# A nanobody against a nucleotidyl transferase domain

One small alanine, on a helix of the target, touches three side chains of the starting nanobody. The target is a polymerase nucleotidyl transferase domain-containing protein from Candidatus Uhrbacteria. All structures and binding effects described here are computed, not measured.

Target sequence: MTRALLEQVRNLQIPLGSYVLFGSAPMGVRGMREIKGVDIVVIPEVFEDFKKKPDWVFEIKPNGSECLRQGSLEMFHGWWPGEWDVAKLIAEADLLEGLPFVRLEEVKRWKQMRNSDKDKVDLQLIASYQGL

Starting nanobody: QVQLQESGGGLVQAGGSLRLSCAASGSISNIILRGWYRQAPGKEREFVAAIFNTGIISYADSVKGRFTISRDNAKNTVYLQMNSLKPEDTAVYYCAVRLEYQRGPGYWGQGTQVTVSS

The two are predicted to dock like this:
């Protein structure tokens, strides 16, 4: 499940420096739990390029955020809640299995801000994790 | 085993310009990112700008439109052109590089002081 999803992202061939994987993918690549989709945060140029592709569906989320979807992959040009410097997230990403992931410390901070019931479970998984 | 040498810092009045340089030497074949960070007294080091081996360039929001990063591959040198400088740009500026196998920037220059007077 997780490995197949990460392979789909790899096959998109988005250039290093123009994207980073956020959401639960930084947990999934570390084996903390299975993931059902991948959230891809991109620079605006990449977002506009993918918006032109017929197999990527443009959506506006309830919070007003722009999203492009292809199956279990979602693409954004920002992140919520909080203020996120996408350029910094990209520059400081962990490179794991040839893909750039938002650092786990930032995923923790994001989940602490959102603080849903599912986030509380994820925070326990992060707290017990003893790897990279 | 990467050595980094910064130059170009100094004192400048607000609204002025400076150009920083950072020459890299040593084992440079695996560099994936060349960039600039800065640290003001009493603050954490913060990201300023980076250029990836793919040619993609990123800037912190606070410097976008005022600073320009560029590179000269023949000289293994990255530059930071800083225009419209403000007193809040005052900091020690560090050149940083990241190798493919590293988490985050792995090599740092010694820093160059930039001071912007009002």
């Amino acid at each position: 499940m997780t490995r197949a999803l990460l392979e789909q992202v790899r096959n998109l061939q988005i250039p290093l420096g123009s994207y980073v994987l956020f959401g639960s993918a930084p947990m999934g690549v570390r084996g903390m739990r299975e993931i059902k989709g991948v959230d891809i945060v991109v620079i605006p140029e990449v977002f506009e390029d993918f918006k032109k592709k017929p197999d990527w569906v443009f959506e506006i989320k309830p919070n007003g955020s722009e999203c492009l979807r292809q199956g279990s992959l979602e693409m954004f040009h920002g992140w919520w809640p909080g203020e996120w410097d996408v350029a910094k997230l990209i520059a400081e990403a962990d490179l794991l299995e040839g893909l750039p992931f938002v650092r786990l410390e930032e995923v923790k901070r994001w989940k602490q801000m959102r603080n849903s019931d599912k986030d509380k479970v994820d925070l326990q998984l992060i707290a017990s994790y003893q790897g990279l | 085993q990467v050595q980094l040498q910064e130059s170009g810092g100094g004192l400048v009045q607000a609204g002025g310009s400076l150009r920083l340089s950072c020459a890299a030497s040593g084992s440079i074949s695996n560099i994936i990112l060349r960039g600039w960070y800065r640290q003001a007294p009493g603050k954490e080091r913060e990201f300023v700008a980076a250029i990836f081996n793919t040619g993609i360039i990123s800037y912190a929001d606070s410097v976008k439109g005022r600073f320009t990063i560029s590179r000269d591959n023949a000289k293994n040198t990255v530059y930071l052109q800083m225009n419209s400088l403000k007193p809040e740009d005052t900091a020690v500026y560090y050149c940083a590089v990241r190798l493919e196998y590293q988490r985050g920037p792995g090599y740092w220059g010694q820093g160059t002081q930039v001071t912007v007077s009002s």

Numbering runs sequentially along each chain, not by an antibody scheme. That alanine is target Ala91, met by binder Leu33, Phe47 and Phe52. It lies between a loop (Pro15 to Ser18) and a strand (Asp94 and Leu95). Each round mutates the working design, the best so far, and is compared with it.

## CDR2 and the charged side of CDR3

Round 1. What does Ile56His + Arg103Leu do?

Prediction: The variant ranks far worse and yields no reliable pose. In the working design, CDR2 Ile56 rests on target Pro15, Gly17 and Ser18. CDR3 Arg103 forms a salt bridge with target Asp94, although it also lies near target Arg30 and Arg103. Adding polarity at the loop or removing the charge pair could each be costly.

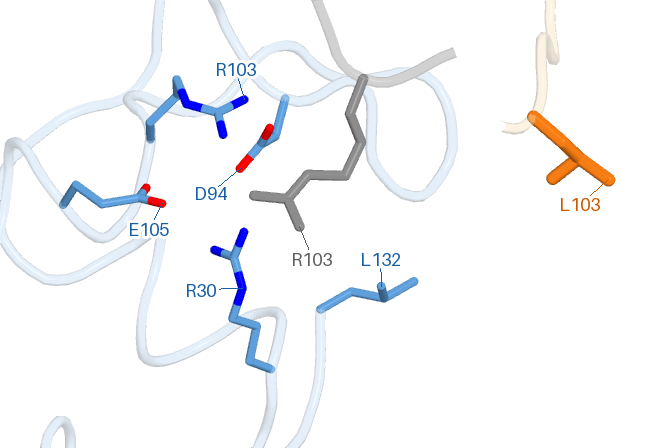
Binder Arg103Leu, laid onto the earlier pose near target Arg30, Asp94 and Arg103, with the old side chain gray, the new one orange and target residues blue. In every panel, a dashed line is a polar contact in that particular model; the discussion ignores those that don't recur across predictions.

Round 2. How does Ser58Arg + Arg103Asn fare?

Prediction: It scores below the working design, and its placement is uncertain. CDR2 Ser58 sits against target Ala87, where a long, charged arginine may fit poorly. Neutral asparagine cannot reproduce the salt bridge to Asp94.

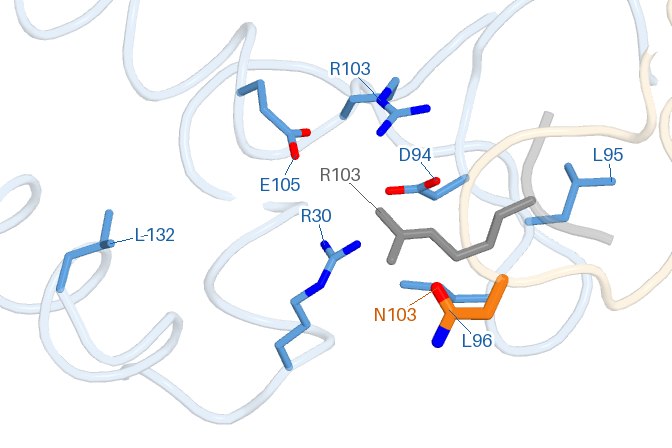
Binder Arg103Asn near target Arg30, Asp94 and Arg103.

Round 3. What follows from Ser58Leu + Glu100Arg?

Prediction: The pair ranks far better and becomes the working design. Leu58 keeps the contact with target Ala87 and reaches Ile90, plausibly covering nonpolar helix surface that serine leaves open. CDR3 residue 100 only grazes target Leu95 before and after, though its charge reversal may also contribute. Elsewhere, binder Tyr37 gains packing on target Glu92, while Phe52 loses Ala91.

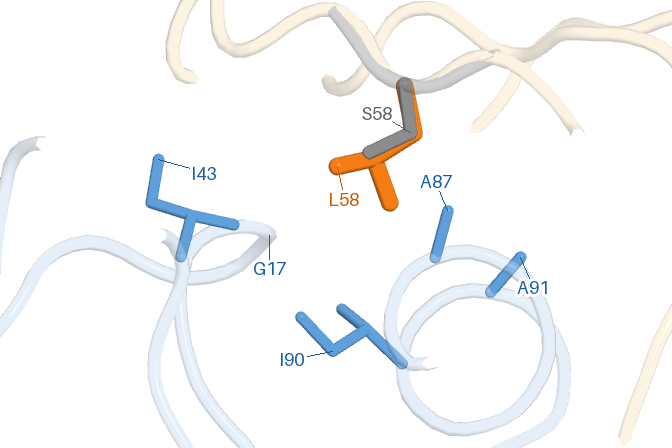
Binder Ser58Leu beside target Ala87, Ile90 and Ala91.

## The target's loop and strand

Round 4. What happens with Phe52His + Ile56Ser?

Prediction: These mutations are expected to destabilize the complex greatly, and no dependable pose emerges. In CDR2, Phe52 covers target Leu16, Gly17 and Ile90, while Ile56 covers Gly17 and Ser18. Both replacements are smaller and more polar, which probably weakens this packing.

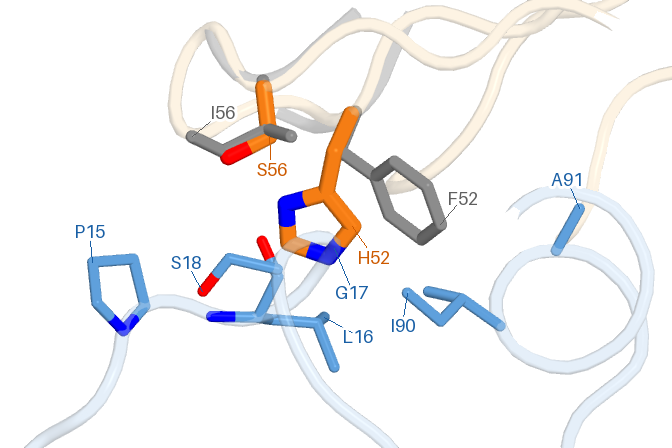
Binder Phe52His + Ile56Ser, laid onto the earlier pose near target Leu16, Gly17, Ser18 and Ile90.

Round 5. Where does Ile32Arg + Arg98Tyr rank?

Prediction: Far worse, with no trustworthy placement. CDR1 Ile32 lies against target Leu16 and Leu95, an unpromising setting for a charge. CDR3 Arg98 touches Leu95 and hydrogen-bonds to the backbone of target Ala93, a reach that a rigid tyrosine may not match.

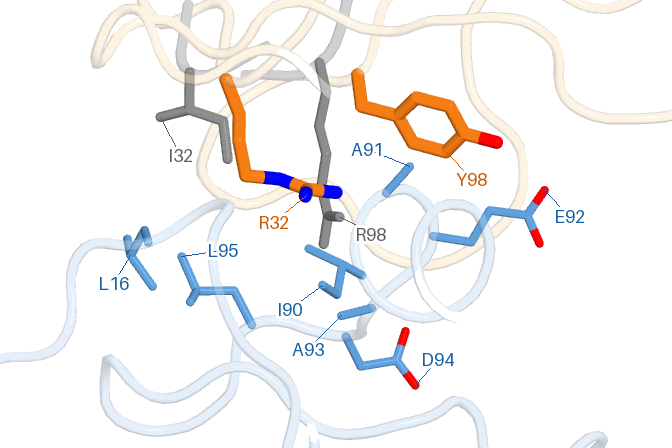
Binder Ile32Arg + Arg98Tyr near target Leu16, Ala93 and Leu95.

Round 6. What is the effect of Ile56Asn + Arg103Ile?

Prediction: The score falls far below that of the working design, and the pose is unresolved. Asparagine puts a polar amide where Ile56 meets target Gly17 and Ser18. Binder Arg103 shows only an approach to target Arg30 in this working design, so relieving that like-charge pairing appears insufficient to offset the other effects.

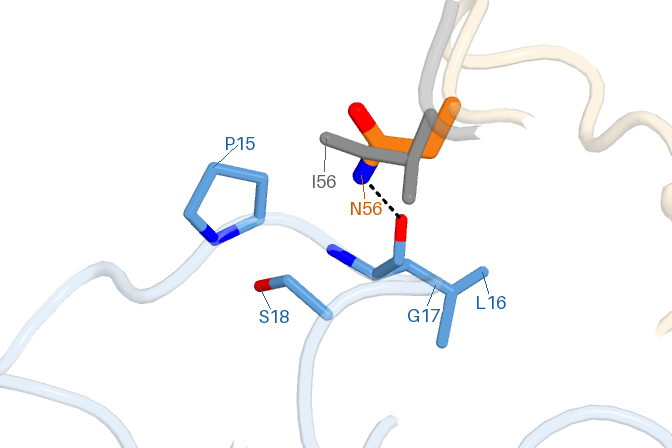
Binder Ile56Asn by target Pro15, Gly17 and Ser18.

Round 7. How does Leu58Val + Arg98Asp compare?

Prediction: It ranks far worse and cannot be placed reliably. The shorter valine may fail to span target Ala87 and Ile90 as leucine does. Aspartate is short and negative, and cannot donate a hydrogen bond to the Ala93 backbone as Arg98 does.

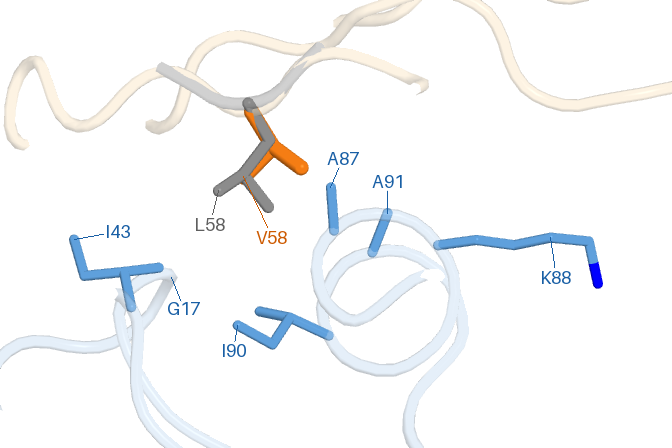
Binder Leu58Val, laid onto the earlier pose beside target Ala87 and Ile90.

Round 8. What comes of Ile32Leu + Tyr101Thr?

Prediction: This variant scores above the working design and replaces it. Leu32 keeps target Leu95 but loses Leu16 in this model, and CDR3 residue 101 has no consistent contact in either form. These local contacts do not explain the gain, but a small adjustment of the pose might. Binder Phe52 regains target Ala91, Arg98 adds a hydrogen bond to the Ala91 backbone, and framework Asp61 meets target Asp85, while Tyr37 loses its packing on Glu92.

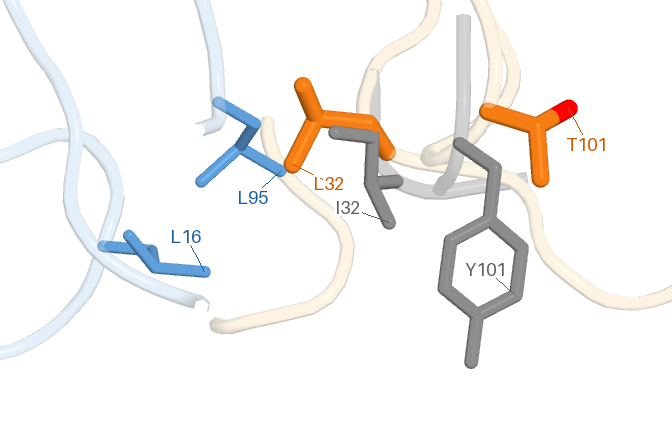
Binder Ile32Leu + Tyr101Thr, with target Leu16 and Leu95.

## The helix face and CDR3

Round 9. What does Leu58Ala + Pro105Ala change?

Prediction: The complex is predicted to be strongly destabilized. Leu58 spans target Ala87, Ile90 and Ala91, whereas alanine reaches only Ala87. The Asp61 packing on target Asp85 also goes, as does a backbone hydrogen bond between the two chains' Arg103 residues. Lost helix coverage is a likely cause, although Pro105, which has no lasting target contact, may help shape CDR3.

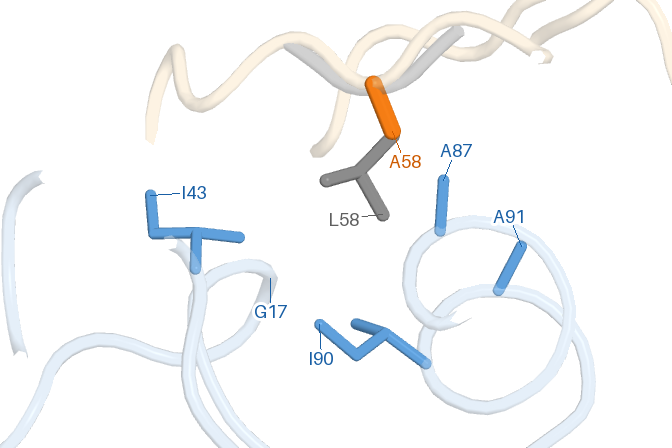
Binder Leu58Ala facing target Ala87, Ile90 and Ala91.

Round 10. And Leu58Ala + Arg103Asp?

Prediction: This pair ranks far worse, without a credible pose. Besides the shortened side chain at 58, it puts a negative charge where binder Arg103 pairs with target Asp94. Aspartate might suit the nearby target arginines, but any such benefit fails to rescue the variant.

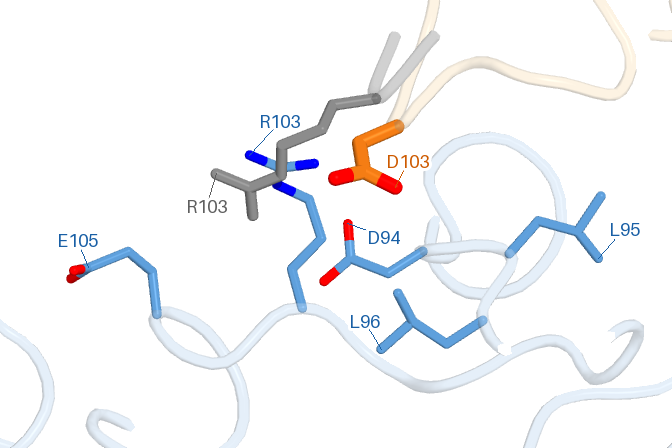
Binder Arg103Asp near target Asp94, Arg103 and Glu105.

Round 11. What about Leu58Ala + Arg103Ser?

Prediction: It scores far below the working design, and its position is again uncertain. Serine avoids repelling target Asp94 but offers no salt bridge. Because Leu58Ala also appears in the two previous rounds, the cost of changing 103 cannot be separated out.

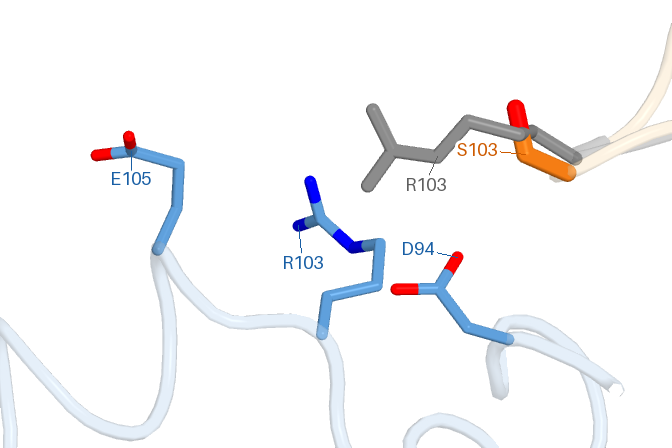
Binder Arg103Ser near target Asp94, Arg103 and Glu105.

## The CDR2 turn and its surroundings

Round 12. How does Asn53Gly + Thr54Asn score?

Prediction: Above the working design, so both mutations carry forward. Asn54 keeps threonine's hydrogen bond to the backbone of target Leu16 but not its packing there. Residue 53 makes no regular contact before or after. Binder Phe52 loses target Ile90 and Ala91, and Ile56 loses Ser18, so contacts do not account for the improvement. Glycine and asparagine both suit tight turns and may relax CDR2.

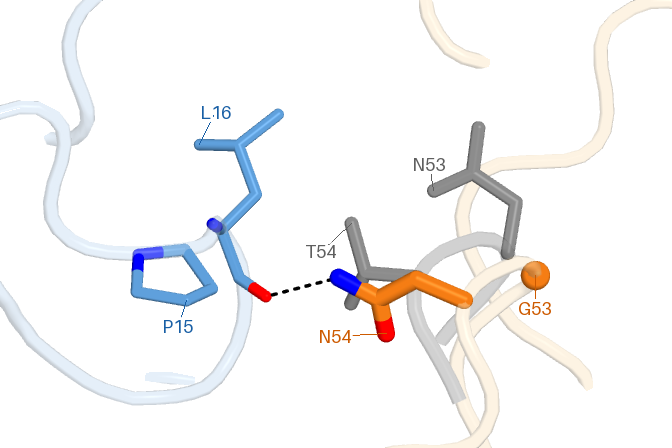
Binder Asn53Gly + Thr54Asn beside target Pro15 and Leu16.

Round 13. What results from Tyr59Lys + Arg98Lys?

Prediction: The variant ranks worse. Arg98 hydrogen-bonds to the backbones of target Ala91 and Ala93, but lysine keeps only Ala93, suggesting that arginine's broad guanidinium group matters beyond its charge. CDR2 residue 59 goes from brushing target Asp85 and Ala87 to brushing Ala87 alone. The Asp61 packing and the backbone bond between the Arg103 residues also disappear.

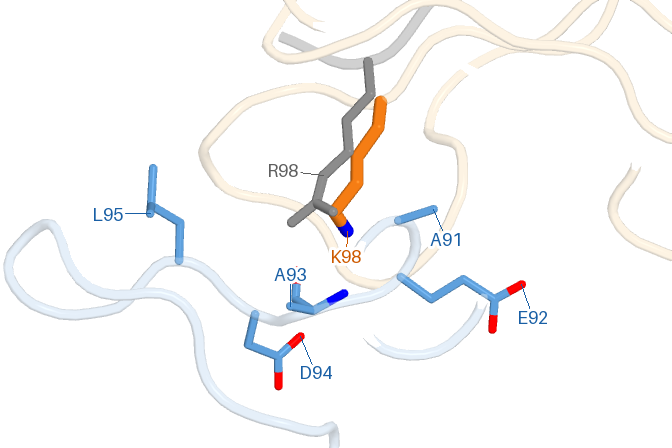
Binder Arg98Lys near target Ala91 and Ala93.

Round 14. Where does Ile56Tyr + Tyr59Asp land?

Prediction: It scores below the working design. Tyr56 keeps target Pro15 and Gly17 and adds Ser18 and Ile43, so wider contact does not ensure a better rank. The ring may fit awkwardly, or Asp59, lightly touching target Asp85 and Ala87, may bring an unwelcome negative charge near Asp85.

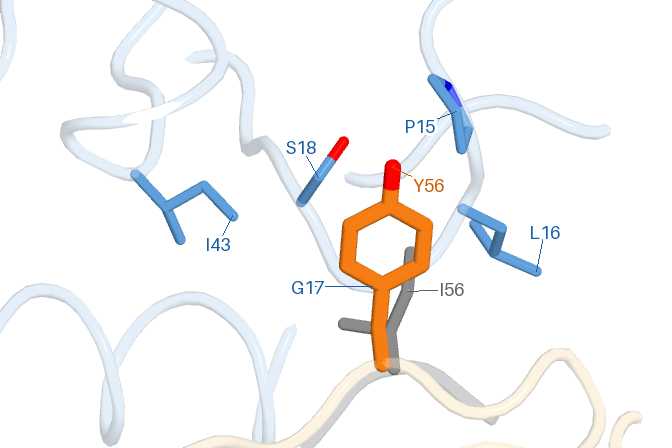
Binder Ile56Tyr against target Pro15, Gly17, Ser18 and Ile43.

Round 15. What does Leu58Met + Arg100Tyr do?

Prediction: Marked destabilization of the complex is expected. Met58 keeps target Ala87 and Ile90 but trades Ala91 for Ile43. Tyr100 packs against target Leu16 and Leu95, which arginine only skims, and binder Phe52 regains Ile90. The added contacts leave the drop unexplained, though methionine's flexibility or the lost positive charge could contribute.

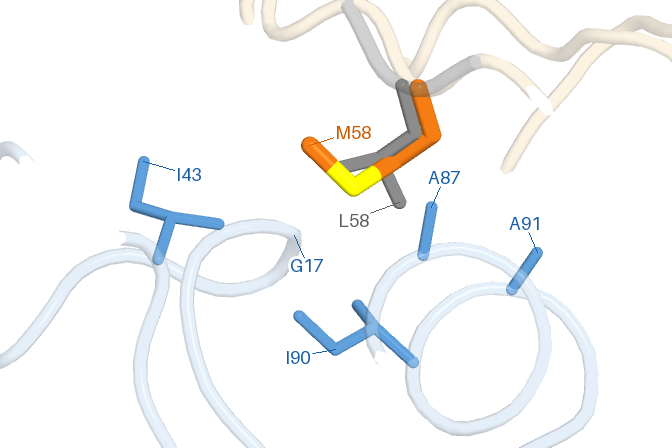
Binder Leu58Met among target Ile43, Ala87, Ile90 and Ala91.

## The whole interface

The best design comes from round 12 and ranks far better than the start, with a confidently predicted interface. It carries Ile32Leu + Asn53Gly + Thr54Asn + Ser58Leu + Glu100Arg + Tyr101Thr.

Final nanobody: QVQLQESGGGLVQAGGSLRLSCAASGSISNILLRGWYRQAPGKEREFVAAIFGNGIILYADSVKGRFTISRDNAKNTVYLQMNSLKPEDTAVYYCAVRLRTQRGPGYWGQGTQVTVSS

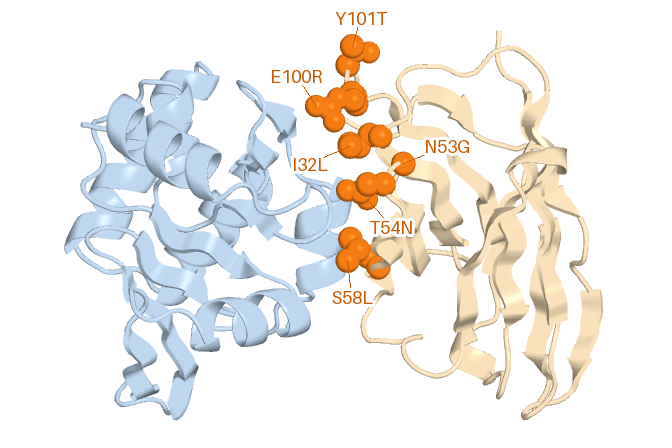
The final complex, with the target pale blue, the binder pale orange and side chains that differ from the start as orange spheres.

What does this target want from a binder? Every mutation was tested with a partner, so preferences at single positions are inferences.

On the helix, the predictions favor nonpolar coverage of target Ala87, Ile90 and Ala91. Leucine at binder position 58 supplies it, alongside the unchanged Leu33 and Phe47. Along the loop, they favor Phe52 and Ile56 over target Gly17, with a hydrogen bond from residue 54 to the Leu16 backbone. An aliphatic side chain at 32 suits target Leu16 and Leu95.

On the polar side, the predictions favor arginine at binder 98 for the Ala91 and Ala93 backbones, and at binder 103 for Asp94, despite the target arginines nearby. They disfavor variants that put polar groups at 52 or 56, a charge at 32, or a shorter, longer or charged side chain at 58, and those that remove either arginine. Extra contacts alone are a poor guide to predicted binding here.